Side-chain swaps in a nanobody against a DUF2383 domain-containing protein

The target is a DUF2383 domain-containing protein: MKYSEKISNRLNNLLTRTYDAEKGYKLAQDKVDNPTVKKFLADKVQQRYNFGHELKKEIQTFGELPEKGGSIKGDLHRTWMNFTTTFTSDDTERILEEVERGEKASLEEYNEIINDDDMALAPSTENMLKKHRNEIKEALNNAKTYEEAVS

The starting nanobody, numbered sequentially along the chain: QVQLVESGGGLVQAGGSLRLSCAASERTSSIAIMGWFRQAPGKEREFVAAIELRDGITDYADSVKGRFTISRDNNKNTISLQMNSLKPEDTAVYYCAALENPLFGIGEYAFKHWGQGTQVTVSS

Modelled complex:
């Protein structure tokens, strides 16, 4: 498999996760009444939208086709919707806990690519991934701070 | 690292029943959803059933709804899949899988932990 295909497959996995995270943040934003937390969540919707555009551009520079949507398809779509019905406007702490879990997983996924000794990254790709990872780490720390404040 | 171990597979006649079990090797509060996928020869792996561990919410693929029941054990380290009214098209390797972070999607790739699979064969 060509390098361009290998790296683009990994970037497309992140892109799919980015679409999913954007939807997750939108749902969380809609469920929360606390205006400070709602603003934080809205900012993360925009952040994930921006990440998606940067990932798509990088994939296209390798001559490959970006994924068009997230992972929630078919029967799993209904399962995700059923899970999200358990959130109510009084669940701000619980929503922030799930954001923390999601951001921790996102950090792990970015680190798996960044730290992979068998995958040489072009400087532009590495810089983009490290920028995303740093922003995700900051979002995780902010989510923990907001969770402590509302608990 | 969480390790998942399936049991209960085997050979059964059409119309019969089997009960699959999946045990986690250690307790972790980070697992939010556990479920079952299956793969028939020459086909893509497909979703079968899932249970959300905090509130016990379940869901099923349309092809198994009404026939299969997913449940969690009282100690919550184990999930089970009761398979009734089995059909030859249920023949597959059945995989237990676990997911930690459902808010950001629950696609197959989000299931980070997988068992080795157990064979279910339904003869006509």
């Amino acid at each position: 498999m060509k390098y361009s295909e290998k790296i683009s497959n990994r970037l497309n996995n992140l892109l799919t996760r980015t679409y999913d995270a954007e939807k997750g943040y939108k749902l969380a934003q809609d469920k929360v009444d606390n205006p400070t937390v709602k603003k934080f969540l809205a900012d993360k919707v925009q952040q994930r939208y921006n990440f998606g555009h940067e990932l798509k551009k990088e994939i296209q520079t390798f001559g490959e086709l970006p994924e068009k949507g997230g992972s929630i398809k078919g029967d799993l779509h209904r399962t995700w919707m059923n899970f999200t019905t358990t959130f109510t406007s009084d669940d701000t702490e619980r929503i922030l806990e799930e954001v923390e879990r999601g951001e921790k997983a996102s950090l792990e996924e970015y680190n798996e690519i960044i730290n992979d000794d068998d995958m040489a990254l072009a400087p532009s790709t590495e810089n983009m991934l490290k920028k995303h990872r740093n922003e995700i780490k900051e979002a995780l720390n902010n989510a923990k701070t907001y969770e402590e404040a509302v608990s | 690292q969480v390790q998942l171990v399936e049991s209960g597979g085997g050979l059964v006649q059409a119309g019969g029943s089997l009960r699959l079990s999946c045990a986690a090797s250690e307790r972790t509060s980070s697992i939010a959803i556990m479920g079952w996928f299956r793969q028939a020869p020459g086909k893509e792996r497909e979703f079968v059933a899932a249970i959300e561990l905090r509130d016990g919410i379940t869901d099923y693929a349309d092809s198994v709804k009404g026939r299969f029941t997913i449940s969690r054990d009282n100690n919550k380290n184990t999930i089970s899949l009761q398979m009734n009214s089995l059909k030859p098209e249920d023949t597959a390797v059945y995989y237990c899988a676990a997911l930690e972070n459902p808010l950001f999607g629950i696609g197959e790739y989000a299931f980070k932990h997988w068992g080795q699979g157990t064979q279910v064969t339904v003869s006509s």

All structures and changes in binding described here are computed predictions, and none has been measured.

1. Swapping F to L at position 104 and Y to F at position 109, both in the binder's CDR3, ranks lower. In the parent sequence, F104 rests against target A21, Y25, G102 and E103, and Y109 hydrogen-bonds to target D20. The variant cannot be placed reliably, so neither the lost ring nor the lost hydroxyl can be singled out.

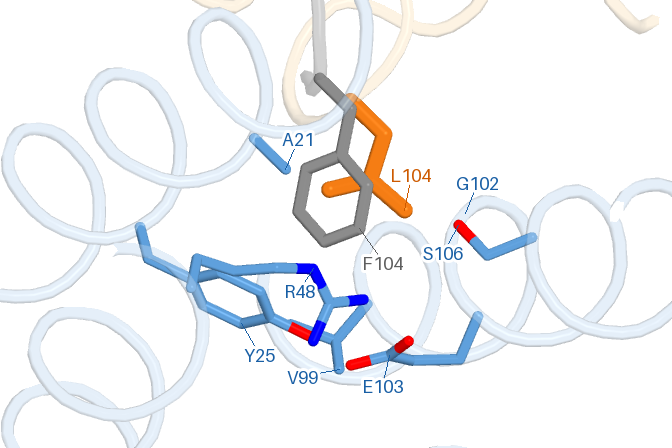
F to L at 104 near target A21, Y25, G102 and E103, with the old side chain gray, the new one orange and target residues blue. Only one of the repeated predictions is pictured each time, with dashes for its possible hydrogen bonds; the text follows the consensus of the predictions, so the two can differ.

2. Y to N at position 109 ranks higher and becomes the parent sequence. Tyrosine reached target R17, S71 and D20. Asparagine stays against R17 and hydrogen-bonds to target N13 instead of D20, while the backbone of binder F104 gains a bond to R17. A small amide may suit this polar patch better than a bulky ring.

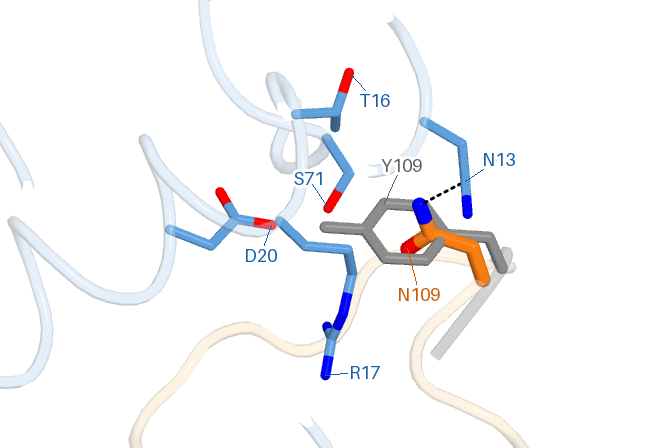
Y to N at 109, with target N13, R17, D20 and S71.

3. With N to M at position 101 and K to H at position 112, the variant ranks far lower. Binder N101 lay against target R101 and G102, and binder K112 formed a salt bridge with target E109, which a mostly neutral histidine would probably weaken. The new complex is too uncertain to apportion the loss.

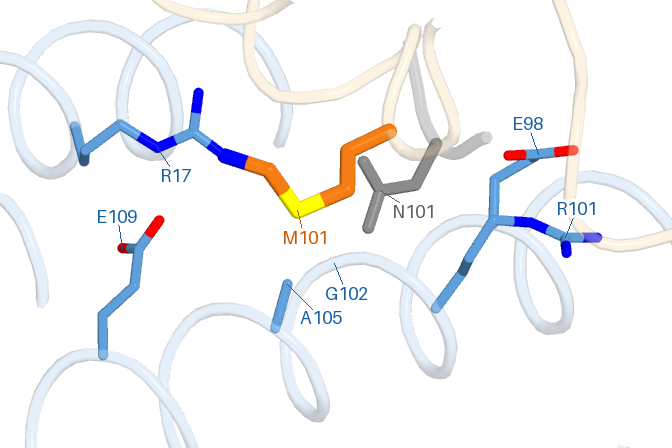
N to M at 101, with target E98, R101 and G102.

4. I to L at position 57 in CDR2, together with P to L at position 102 in CDR3, ranks far higher, and both carry forward. Binder I57 only grazed target N82, T85 and T86, whereas L57 meets target F83. Binder L102 keeps proline's contacts with target W80 and F83, extends to T84 and F87, and adds a backbone hydrogen bond to E98. Better coverage of this hydrophobic patch is a plausible reason, though the swaps are not separated here.

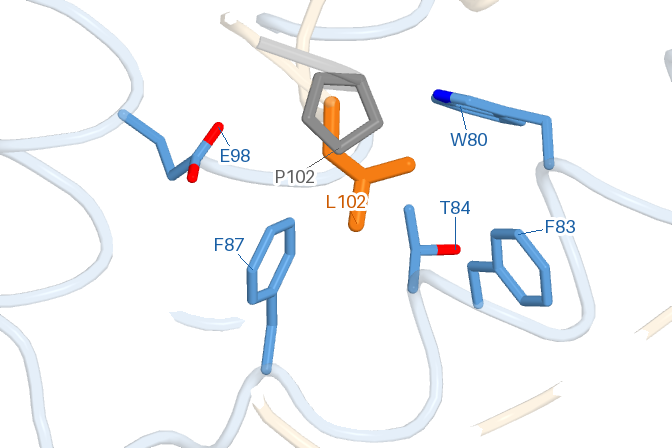
P to L at 102, with target W80, F83, T84, F87 and E98.

5. The swap of I to K at position 106 ranks far lower. Isoleucine sat against target L76, T79 and W80. Lysine retains W80 and reaches I72 but leaves the other two, and binder N109 loses its hydrogen bonds to target N13 and T16. This largely nonpolar surface probably favors a branched hydrocarbon over a flexible, charged chain.

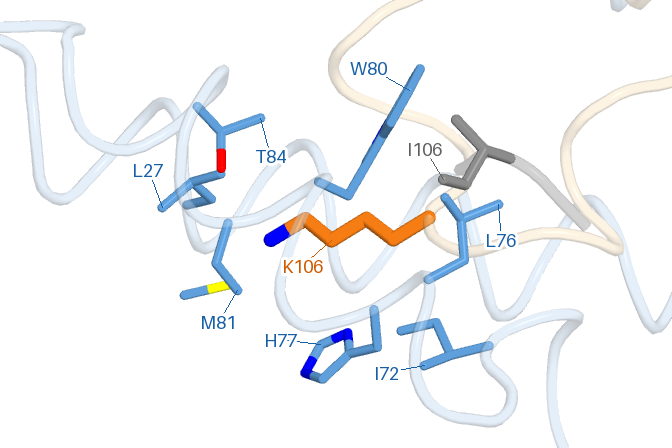
I to K at 106, with target I72, L76 and W80.

6. Swapping L back to P at position 102 and N back to Y at position 109 ranks far lower. Proline, which has no backbone NH to donate, keeps the bond to target W80 but loses E98 and the packing against F83, T84 and F87. Tyrosine trades hydrogen bonds with target N13 and T16 for one with D20. Either reversal could contribute.

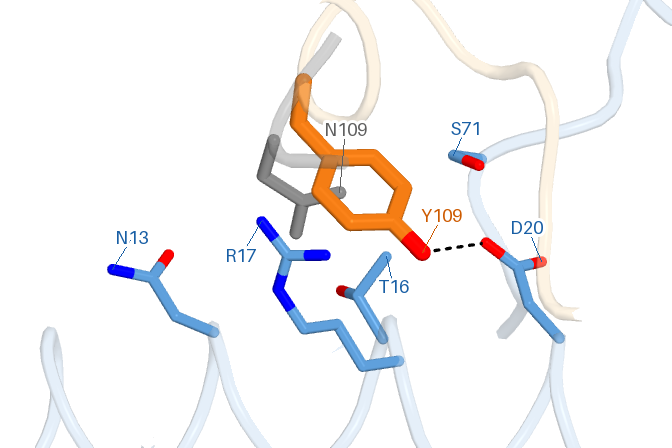
N to Y at 109, with target N13, T16, R17, D20 and S71.

7. A variant with L to F at position 103 ranks lower. Leucine fits among target G24, A28, F87, E98 and V99. The ring leaves G24 and V99 for L27, T84 and I95, and the backbone hydrogen bond shifts from target E98 to W80. Binder N101 also loses its bonds to E98, suggesting that the extra bulk displaces the loop.

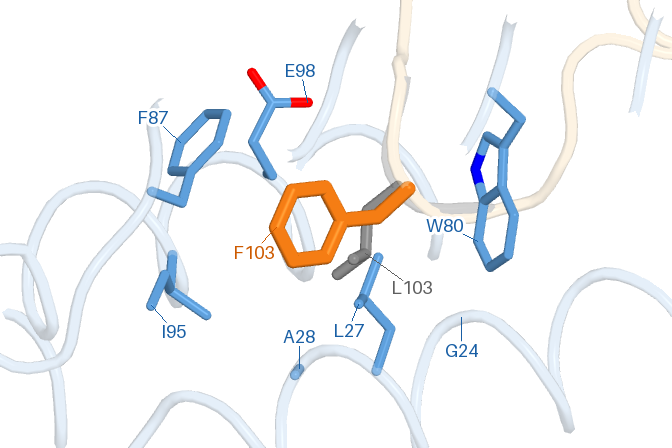
L to F at 103, with target G24, L27, A28, F87, I95 and E98.

8. F to S at position 104 ranks far lower. Phenylalanine covered target A21, Y25, G102 and E103, but serine only brushes D20, A21 and G102, and the backbone bond from this position to target R17 disappears. Small alanine and glycine residues on the target likely leave a hollow that a ring fills and serine cannot.

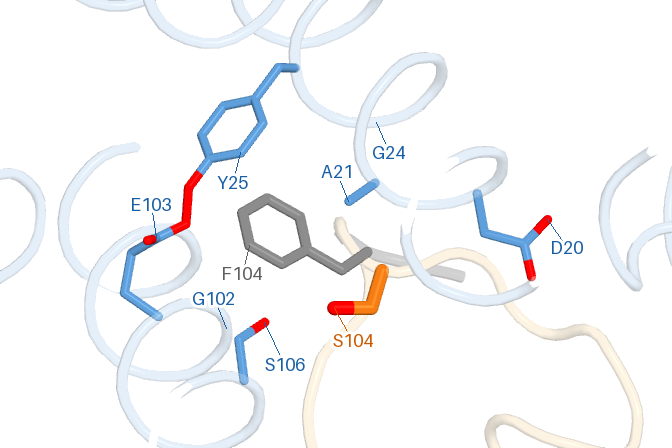
F to S at 104, with target D20, A21, Y25, G102 and E103.

9. G to P at position 107 ranks higher, giving a new parent sequence. Glycine made only glancing contact with target S71 and L76, while proline rests against target D20. Binder L57 also gains target T86, although binder N109 lets go of N13 and R17. The added surface, or a stiffer CDR3, could explain the improvement.

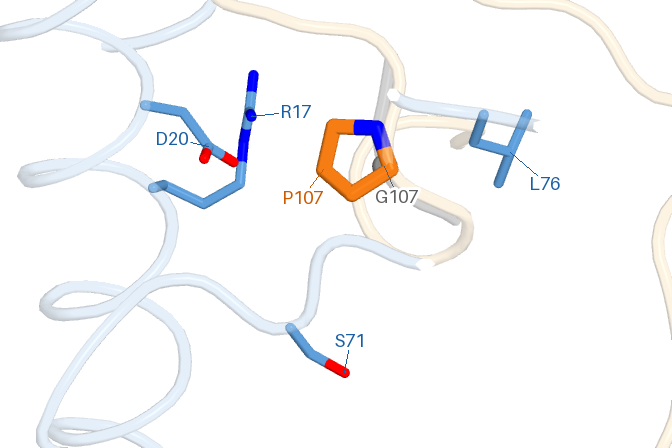
G to P at 107, with target D20, S71 and L76.

10. Returning L to I at position 57 ranks lower. Both isomers touch target F83 and T86, so the local contacts offer no clear explanation, though branching next to the backbone may fit less well. Because this swap is made alone, it suggests that L57 supplied part of the gain in variant 4.

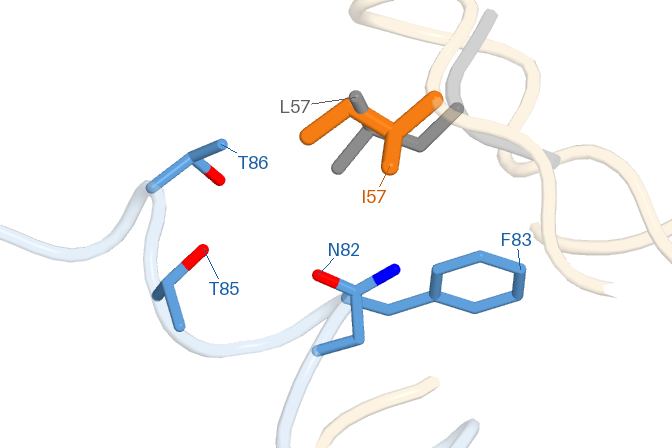
L to I at 57, with target F83 and T86.

11. With D to V at position 55 in CDR2, the variant ranks far lower. Aspartate made a salt bridge with target R94 and a hydrogen bond to target T86, and valine merely touches T86. Losing the acid probably matters all the more because binder R54 also sits near R94, with a like charge to offset.

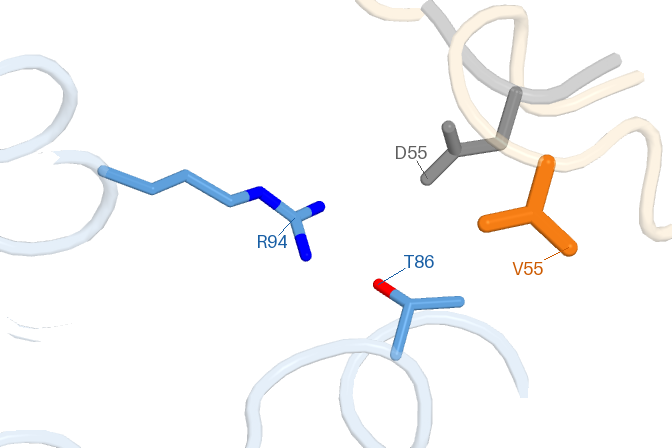
D to V at 55, with target T86 and R94.

12. S to G at position 29 in CDR1, paired with I to Q at position 106, ranks far lower. Glycine preserves serine's backbone hydrogen bond to target R101. Glutamine keeps target W80 but loses T79, and binder L103 loses its backbone bond to target E98. This fits the dislike of polar residues at 106 suggested by lysine, although the glycine may share responsibility.

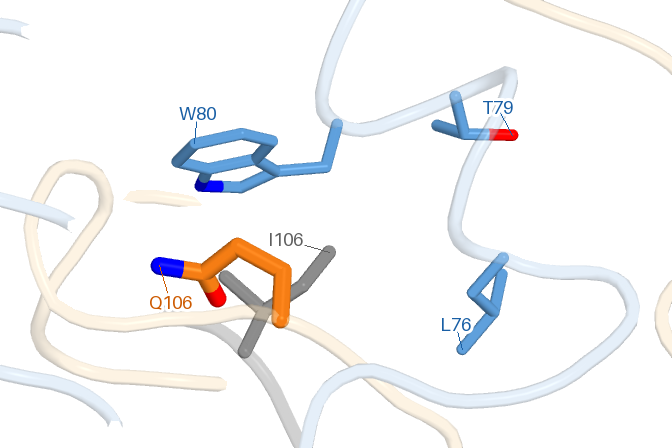
I to Q at 106, with target L76, T79 and W80.

13. The variant carrying E to V at position 108 ranks far lower. Either side chain only skims target L76, so direct contact explains little. Elsewhere in CDR3, binder E100 and L103 lose backbone bonds to target R101 and E98, respectively, and binder P107 leaves target D20. Valine may be altering the loop's shape.

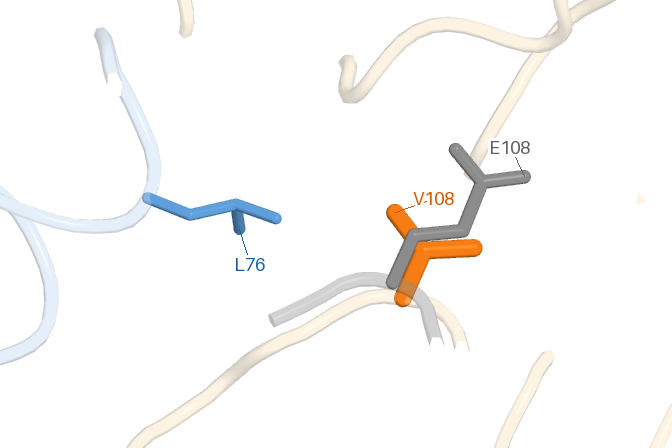
E to V at 108, with target L76.

14. Combining L to F at position 103 with F to W at position 104 ranks far lower. The parent's side chains occupy neighboring sites around target A28 and Y25, and both now grow larger. Crowding is plausible, but no dependable binding geometry emerges. Since F103 alone already ranked lower, tryptophan's own effect stays unknown.

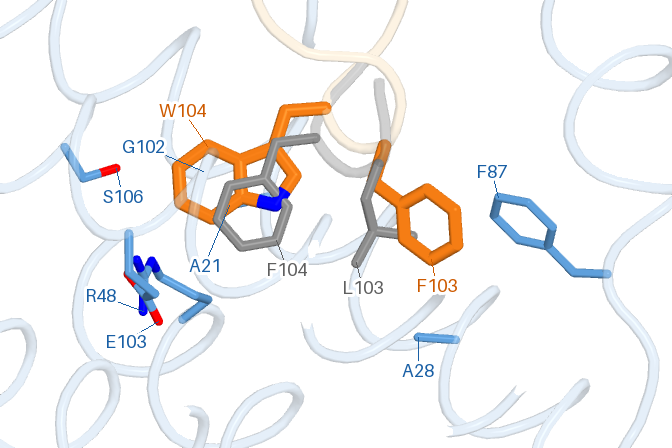
F to W at 104 and L to F at 103, with target A21, A28, F87 and G102.

15. I to L at position 33, in CDR1, ranks lower. Both residues lie against target F83, so that contact does not account for the drop. Binder E100 loses its backbone bond to target R101 and binder P107 moves from target D20 to S71, hinting at a small shift in CDR3.

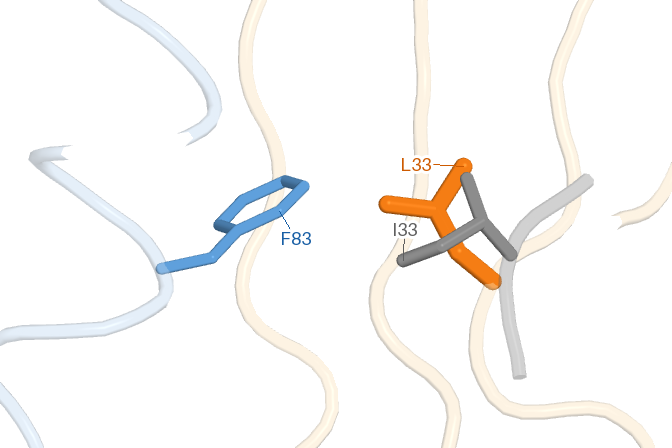
I to L at 33, with target F83.

16. Swapping I to T at position 33 ranks far lower. The smaller, polar threonine hardly reaches target F83, and binder L103 and F104 lose their backbone bonds to target E98 and R17. Taken with the leucine result, this suggests the site needs both isoleucine's hydrophobic bulk and its particular shape.

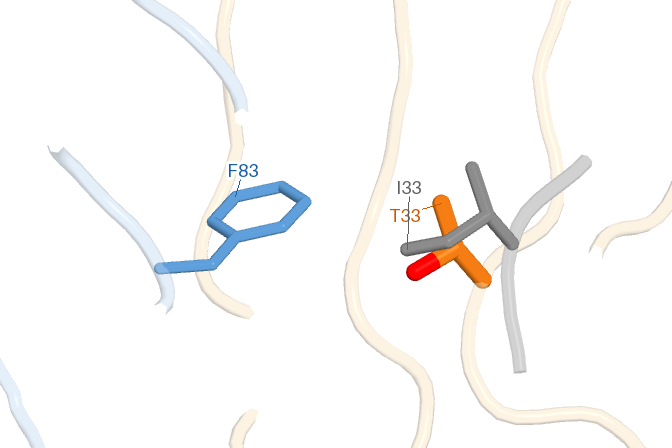
I to T at 33, with target F83.

17. P to R at position 107 ranks about level with the parent sequence, which is retained. Where proline simply touched target D20, arginine forms a salt bridge with it, contacts target T16 and I72, and hydrogen-bonds to the backbone of target S71. These gains may be offset by lost rigidity or the cost of stripping water from charged groups.

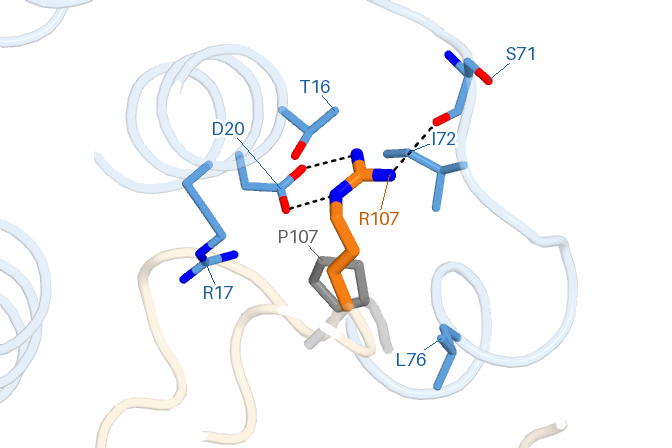
P to R at 107, with target T16, D20, S71 and I72.

18. L to T at position 103 along with F to L at position 104 ranks far lower. Both swaps shrink side chains that were nestled against the target, at A28, F87 and V99 for the first and A21, Y25 and G102 for the second. Lost hydrophobic contact is a likely cause, but the variant's placement is too uncertain to confirm it.

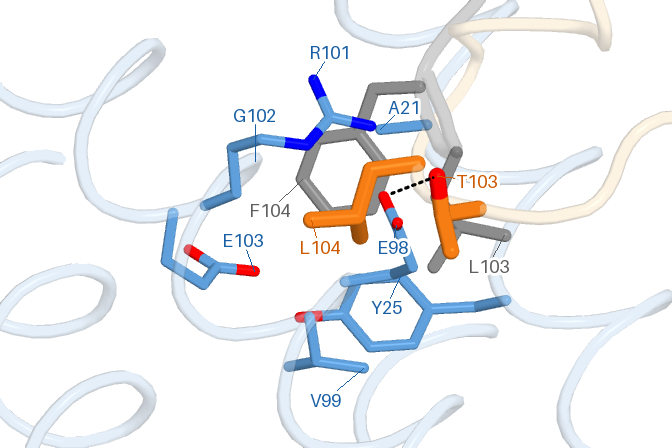
F to L at 104 and L to T at 103, with target A21, Y25, E98, V99 and G102.

The best design overall is variant 9, carrying I to L at 57, P to L at 102, G to P at 107 and Y to N at 109. It ranks far higher than the start, and its interface is predicted with confidence: QVQLVESGGGLVQAGGSLRLSCAASERTSSIAIMGWFRQAPGKEREFVAAIELRDGLTDYADSVKGRFTISRDNNKNTISLQMNSLKPEDTAVYYCAALENLLFGIPENAFKHWGQGTQVTVSS

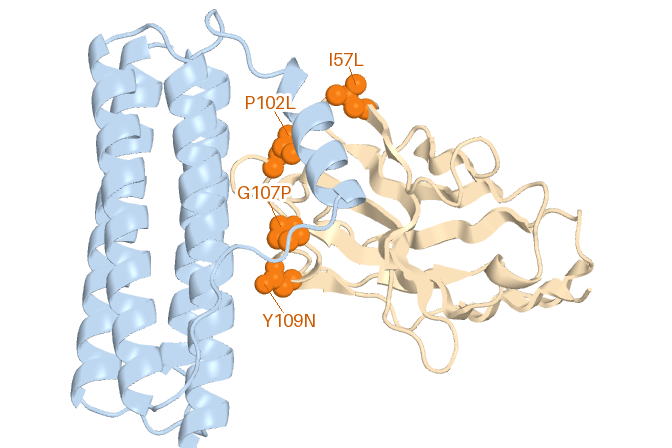
The whole final complex, with the target pale blue, the binder pale orange and side chains that differ from the start as orange spheres.

The predictions favor a well-fitted hydrophobic CDR3 against this target's helices. That means binder L102 against target F83 and F87, L103 between target A28 and V99, the ring of F104 over target A21 and G102, and I106 against target T79 and W80. Binder I33 and L57 also meet target F83, and each is preferred over its isomer.

Around that core, the predictions favor an acid at binder position 55 for target R94 and a small amide at 109 near target T16. Proline or arginine serves at 107 beside target D20, and binder E108 is worth keeping despite its minimal contact. They argue against extra bulk at 103, shrinking 104, polar side chains at 33 or 106, and swapping binder N101 and K112 together for methionine and histidine. Swaps that disturb CDR3's backbone hydrogen bonds to target R17, E98 and R101 also tend to rank lower.